The target is a DUF2203 family protein from Chthonomonadetes, possibly just one domain of it.

Target sequence: MKPWSTPKERTMPAFRKYFTLEEARAWLPELRARFQRIHSLYAELHQLRAAFEAAQRVIHGNGSRPKDTGFEARAQELTEILRGIMEAGIEVKDVGRGLVDFPYLMDGHEVFLCWELSEDDIRYWHPIDAGYAGRVPLDG

Starting minibinder: MDEEIKKLLEEAEKLAKKVEEKIESGDGSEKMKPLFKELKKMFEEFYNFKKEFEELGVDANFFDDFFSENLKNFIKQFRWLLEQ

Here is the predicted structure of the unmutated complex.
Amino acid sequence: MKPWSTPKERTMPAFRKYFTLEEARAWLPELRARFQRIHSLYAELHQLRAAFEAAQRVIHGNGSRPKDTGFEARAQELTEILRGIMEAGIEVKDVGRGLVDFPYLMDGHEVFLCWELSEDDIRYWHPIDAGYAGRVPLDG
Amino acid sequence: MDEEIKKLLEEAEKLAKKVEEKIESGDGSEKMKPLFKELKKMFEEFYNFKKEFEELGVDANFFDDFFSENLKNFIKQFRWLLEQ
């Protein structure tokens, strides 16, 4: 196994894309669908336990051969959905919450527009280095 | 991923190699081969998923329990095979 090196100290890299607020908001219906699909795929990946049990029954002669769980296909779809979001220039910060950051220029300064699934719209921003806890209302 | 998951993965890999060696030496029931083949396939698919997910660089806290629980299950099953 190849050892992981320590993570490189992060500088604020140039982002691939900066969104307008209108562009970021237009993404929300698609992001909802993609995170809903990710969460559904996650639930289905637990089929590994059933396959283990079926395989043990084959040794004892009690059951049918294990069925293909479809793990590889589901895992591939999940990672491809995440990759697609990131390739669009959106930073995924928390998969379970559906928390994302959109790179945004506010008066020439790099910030993030911040949104999660529980929120009906993009209403907050934060400095690149402050994270969710440092969110500021857009109209404040 | 934390160090616990890394240790579990290393242990699972080690045990899988031992099971393979046992089967190749002829020291197991004939039913062990198909069972190990399926478990090895599942383990390889799981490993590839974990590797691809790490390459994405997203915060994987959502998946930490999934990875930990499945690795413990693989370890349990490989240990059981070694005892047969």

All the complexes here are models, and every binding outcome is a prediction drawn from them, not a measurement.

Start with E13F+K31L+F49R on the binder. E13 and K31 only graze target M1 and I59, respectively, while F49 sits against target L45, F71, A75 and T79. The predicted effect on binding is sharply downward, and the model finds no reliable pose. F49R is the natural suspect, since it puts a charge into a mostly hydrophobic patch, but it isn't tested alone. The starting design remains the parent sequence, meaning the best so far and the base for each new variant.

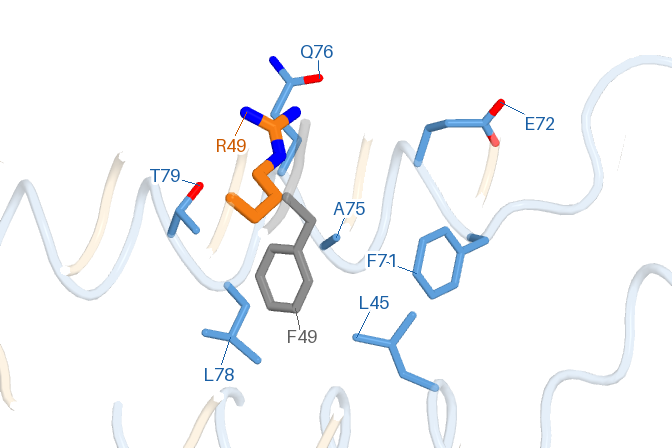
F49R beside target L45, F71, A75 and T79, with the old side chain gray, the new one orange and target residues blue. In every panel, a dashed line is a polar contact in that particular model; the text follows the consensus of the predictions, so the two can differ.

In L56Q+F66D+Q77N, L56 starts against target T79, L82, R83 and M86, and F66 against target Y42, L45, H46 and F71. Q77 touches target F52 and hydrogen-bonds to target Q56. After these mutations, the binder is expected to lose much of its affinity. No convincing complex forms, plausibly because two hydrophobic anchors turn polar at once.

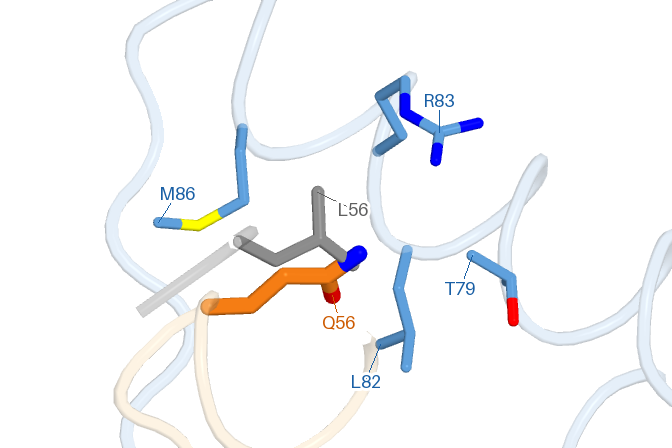
L56Q with target T79, L82, R83 and M86.

K6F+F53Y+F63Q changes K6, which has no lasting target contact, F53, which meets target L82, and F63, which meets target Y42 and L78. Modelled with the target, this variant looks like a far weaker binder, with no settled placement. Adding polar groups beside the target's leucines may be the cost.

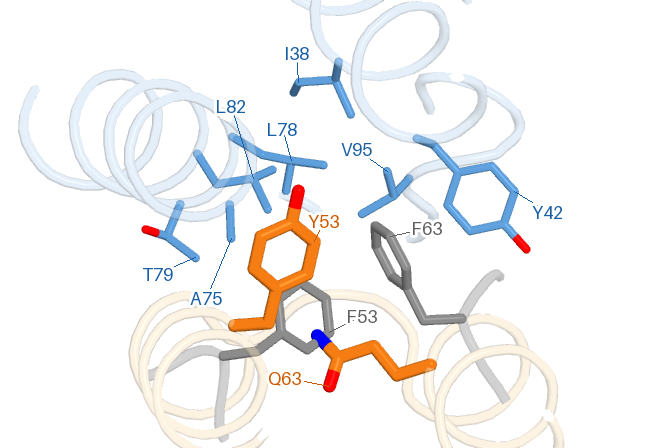
F53Y and F63Q overlaid on the parent's pose, near target Y42, L78 and L82.

Next is A16M+K31E+F53I+F62Y. A16 is off the interface, K31 brushes target I59, F53 touches target L82, and F62 lies on target Y42, V95 and G96. Versus the parent sequence, the variant is predicted to bind much more weakly. It has no dependable pose, so contacts can't tell us which mutation matters.

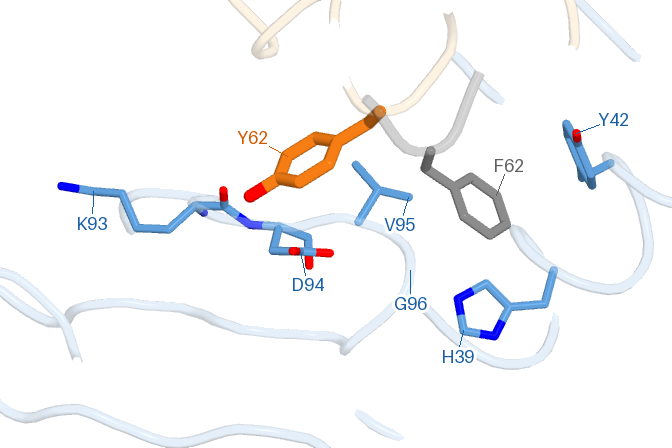
F62Y overlaid on the parent's pose, near target H39, Y42, V95 and G96.

E45I+E52S+L56E+F63M replaces E45, which lies by target F71 and the like-charged E72, and E52, which hydrogen-bonds to target T79. It also removes L56 from around target L82 and M86, and F63 from target Y42 and L78. Swapped in, the set severely impairs predicted binding. The docking becomes uncertain, perhaps because a glutamate at 56 is hard to bury.

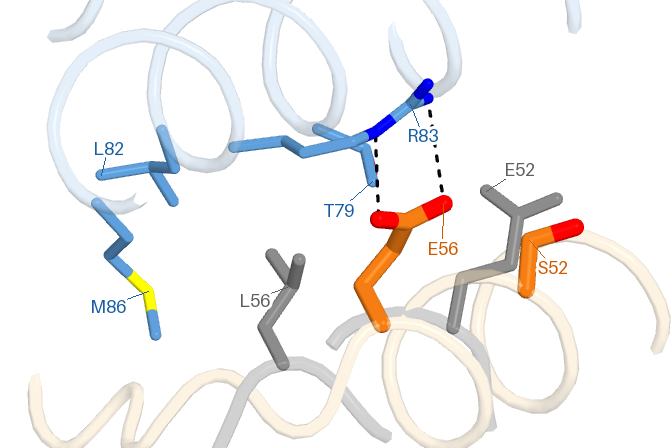
L56E and E52S with target T79, L82, R83 and M86.

L39Y alters a single leucine that rests on target F52. Computed binding heads steeply down, and no clear pose emerges. Tyrosine may be too bulky or polar here, or may disturb the binder's own helix packing.

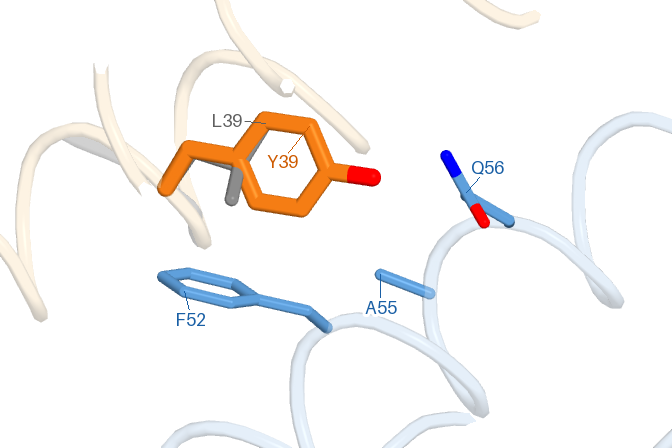
L39Y overlaid on the parent's pose, near target F52, A55 and Q56.

In K31A+V58E+Q77E, K31 skims target I59, V58 nestles against target M86 and V92, and Q77 contacts target F52 and Q56. The mutations bring a large predicted loss in affinity, again without a trustworthy complex. A carboxylate in the valine's greasy site is one possible cause.

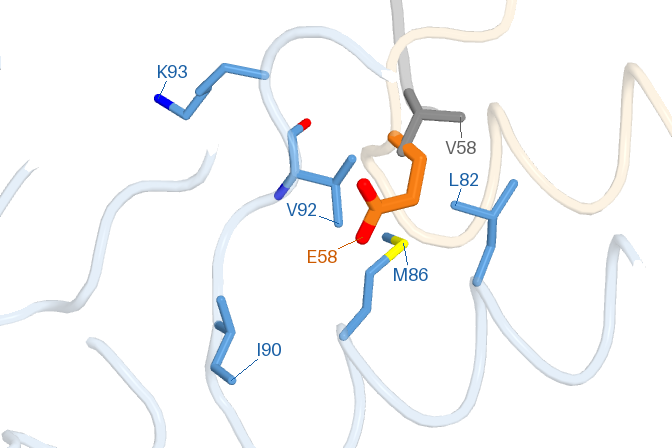
V58E overlaid on the parent's pose, near target L82, M86 and V92.

Now take F46V+D59N+F62Y+N70S. F46 touches target F71, D59 and N70 just reach target K93 and L48, respectively, and F62 covers target Y42, V95 and G96. In the model, this is a far stronger binder, and it becomes the parent sequence.

The pose shifts. Y62 keeps the old ring's contacts, adds target H39 and makes a hydrogen bond involving backbone with target Y42. V46 still meets target F71, while N59 and S70 make only light contact. Binder M42 gains target F71 and binder F53 gains target L78, though binder N73 and F74 leave target F52. Tyrosine's mix of aromatic packing and hydrogen bonding seems to suit the site, but F62Y was also in an earlier losing set, so the credit belongs to this combination.

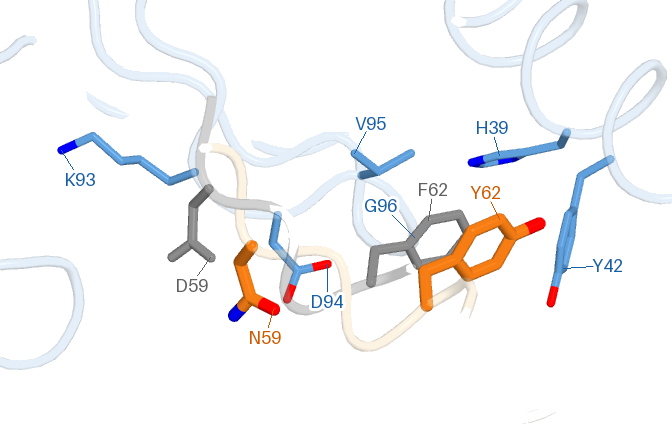
F62Y and D59N with target H39, Y42, K93, V95 and G96.

On this new parent, E52N+F66Y+S70N changes E52, which touches target T79 and forms a salt bridge with target R83. F66 spans target Y42, L45, H46, R49 and F71, and S70 grazes target R49 and E53. The variant is expected to bind far less tightly than its parent. The salt bridge goes, Y66 loses target R49 and F71, and binder F49 and F53 come off target T79. The added hydroxyl may keep the ring at 66 from seating properly.

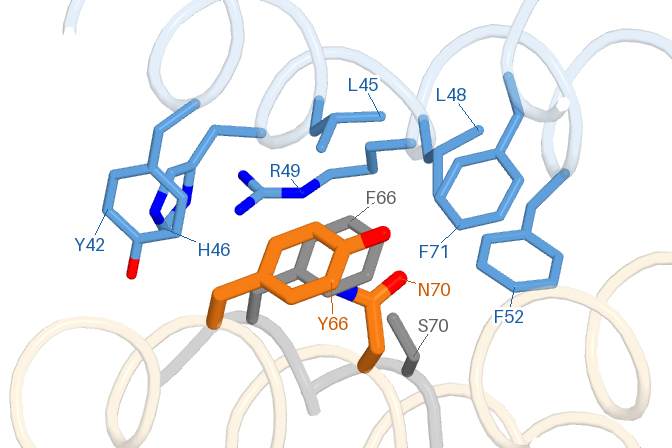
F66Y and S70N with target Y42, L45, H46, R49, F52 and F71.

M42L swaps the binder methionine lying against target F52 and F71. The change impairs predicted binding. Leucine touches the same residues, so the contacts don't explain it, though a flexible, unbranched chain may fit those rings better.

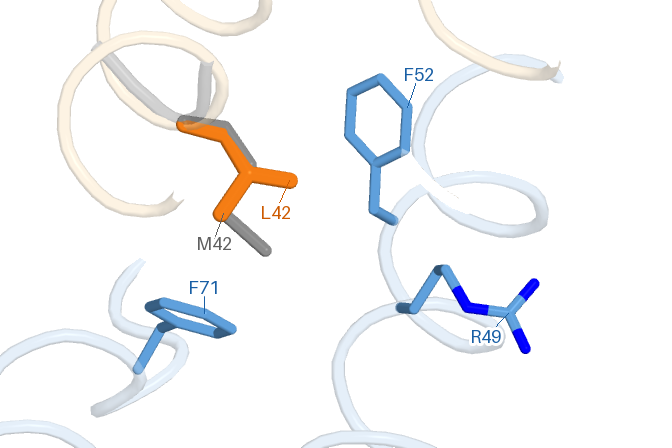
M42L with target F52 and F71.

E52N alone tests the glutamate that meets target T79 and pairs with target R83. Predicted binding stays about level, and the parent is kept. N52 loses the salt bridge and only brushes target T79. That ion pair therefore seems dispensable, which points to F66Y, S70N or the combination as the trouble in the earlier triple.

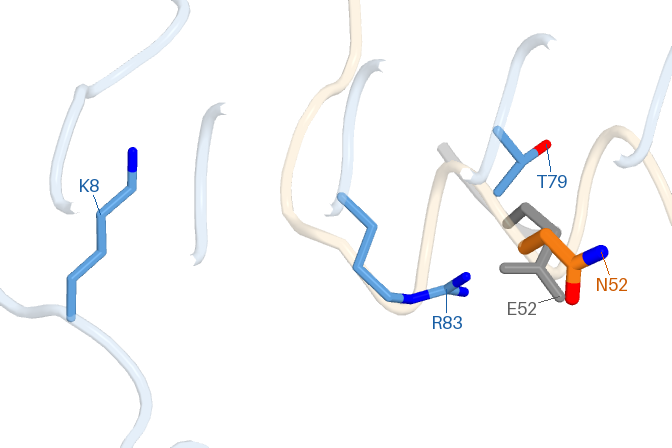
E52N with target T79 and R83.

In E45Q+F53Y+F66I+N73Q, E45 borders target F71 and E72, F53 lies on target L78, T79 and L82, F66 fills its site between target Y42 and F71, and N73 touches target E53. Expect a large loss in affinity relative to the parent. The binder shifts, Y53 hardly reaches the target, I66 loses target R49 and F71, and binder Y62 loses its hydrogen bond. Any relief of charge repulsion at 45 is apparently outweighed by poorer packing.

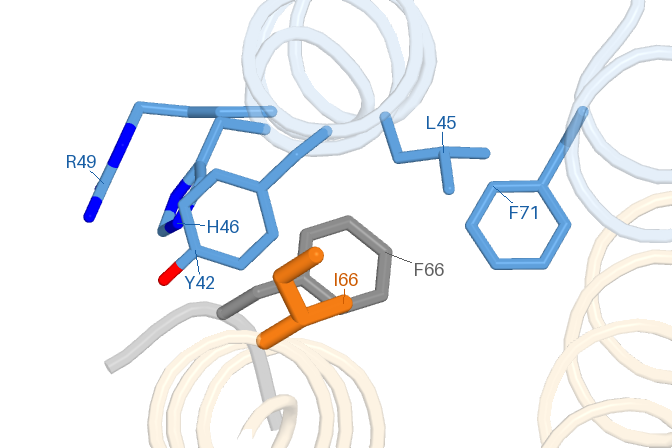
F66I with target Y42, L45, H46, R49 and F71.

F49E+E52D+L56F takes F49 from its patch around target L45, F71 and A75, E52 from target T79 and R83, and L56 from target R83. Modelling makes this a much weaker binder, with no credible pose. As with F49R, a charge in that hydrophobic patch is a likely contributor.

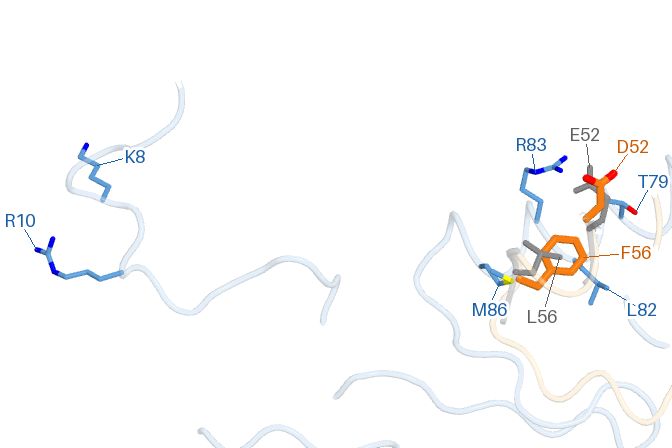
L56F and E52D with target T79, L82, R83 and M86.

L56N changes only the leucine resting on target R83. Against the parent, it is predicted to bind far more weakly. N56 meets target M86 instead, and binder E52 stops packing against target T79. Asparagine is probably too short and polar for this surface, consistent with the earlier sets carrying glutamine or glutamate here.

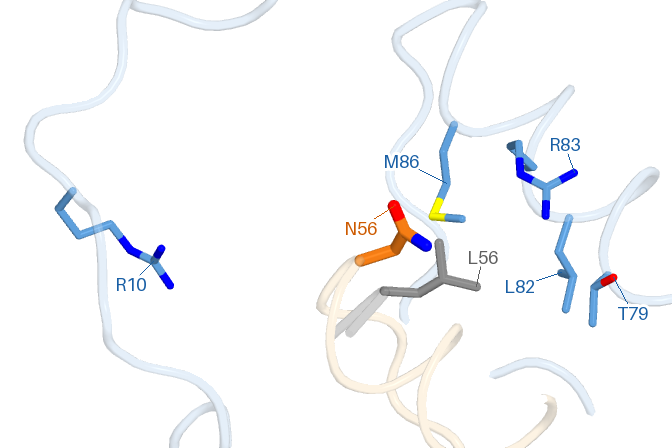
L56N with target T79, L82, R83 and M86.

F49T+E55D+L56F+Q77F replaces F49 in its patch by target F71, E55 off the interface, L56 on target R83, and Q77, now hydrogen-bonded to target H60. Together they badly impair computed binding. The pose moves, F56 meets target R83 and M86, and F77 meets target F52, A55 and Q56. T49, however, scarcely reaches the target, and binder E69 loses its salt bridge with target R49. The new packing apparently can't offset those losses.

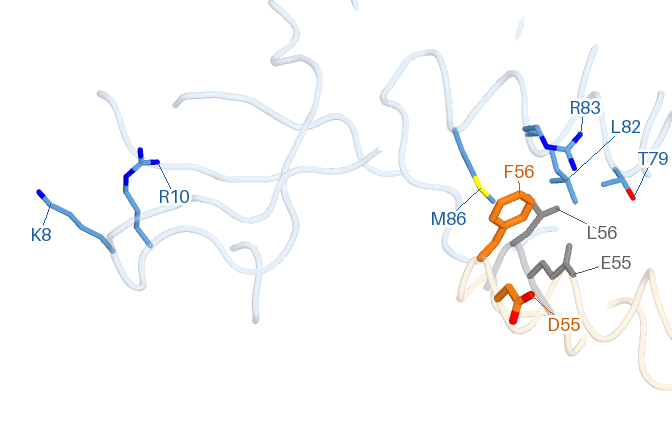
L56F and E55D with target T79, L82, R83 and M86.

F53I+Y62L+F63Y+F66N changes a cluster of aromatics. F53 touches target L78, T79 and L82, while Y62, F63 and F66 surround target Y42. The predicted direction is downward. L62 loses target H39, V95 and the hydrogen bond, Y63 retains only target Y42, and N66 trades broad packing for a hydrogen bond to target H46. Thinner coverage around target Y42 is the likely cost.

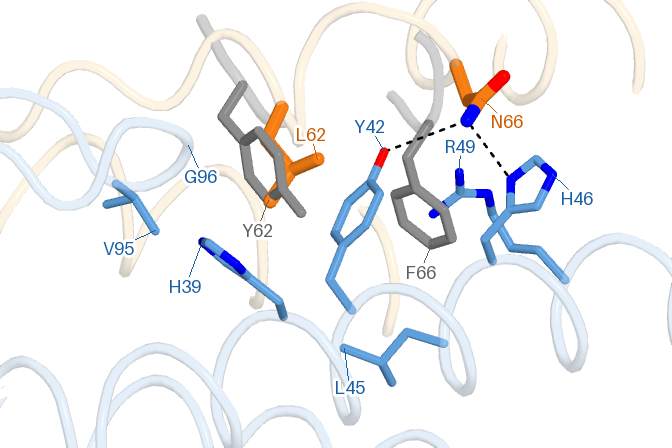
Y62L and F66N with target H39, Y42, H46, V95 and G96.

F53I by itself removes the ring from target L78, T79 and L82. The binder shows a predicted gain in affinity, and this becomes the parent sequence. I53 touches only target T79, but binder L56 and F63 now both reach target L82. The smaller side chain may let its neighbors settle closer. Notice that the same mutation was hidden in two losing sets.

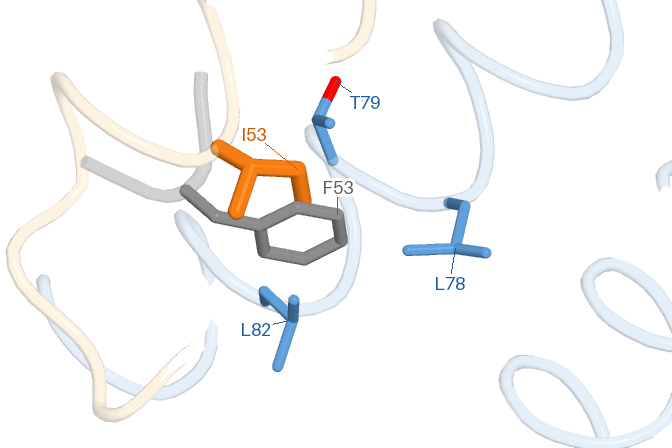
F53I with target L78, T79 and L82.

In P34E+E38Q+Q77L, P34 has no stable target contact, E38 skims target F52 and R65, and Q77 just reaches target Q56. The modelled variant is a stronger binder and is carried forward. L77 lies against target F52, A55 and Q56, Q38 rests on target R65, and E34 brushes that arginine. Binder K31 and L35 gain target V58, although some contacts slip, including binder L39 on target F52. Leucine plausibly suits its largely nonpolar site, and removing proline may steady the helix, but neither is isolated.

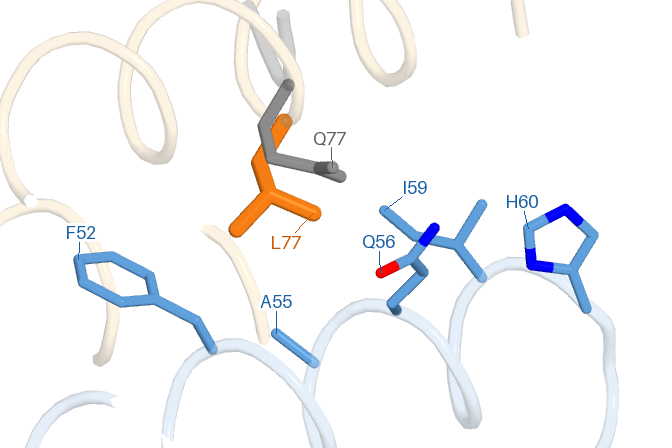
Q77L with target F52, A55 and Q56.

That variant is the best overall, with a confidently modelled interface and far better predicted binding than the start. It carries P34E+E38Q+F46V+F53I+D59N+F62Y+N70S+Q77L.

Final sequence: MDEEIKKLLEEAEKLAKKVEEKIESGDGSEKMKELFKQLKKMFEEVYNFKKEIEELGVNANYFDDFFSESLKNFIKLFRWLLEQ

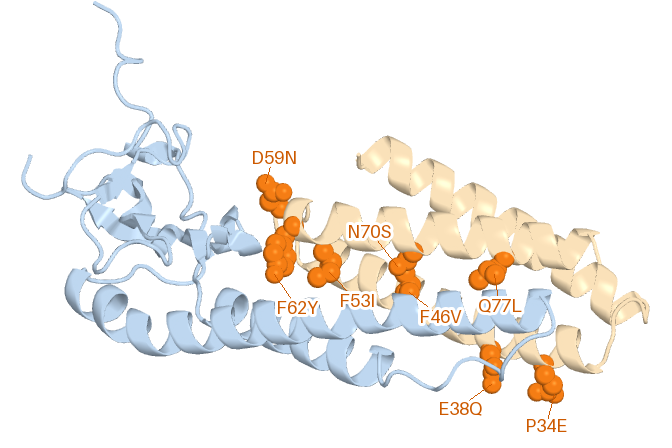
The final complex, with the target pale blue, the binder pale orange and side chains changed from the start as orange spheres.

For this target, the predictions favor broad hydrophobic coverage with carefully sized side chains. Keep binder F49 against target L45, F71 and A75, and binder Y62, F63 and F66 around target Y42, although the evidence for these comes from combined mutations. Near target T79, L82 and M86, the models prefer isoleucine over phenylalanine at binder 53 and leucine over asparagine at 56, with V58 alongside. Near target F52, they prefer methionine over leucine at binder 42 and accommodate leucine at 77. The salt bridge from binder E52 appears optional. Avoid tyrosine at binder 39, and be wary of charged or small polar side chains at 49, 56, 58, 63 and 66.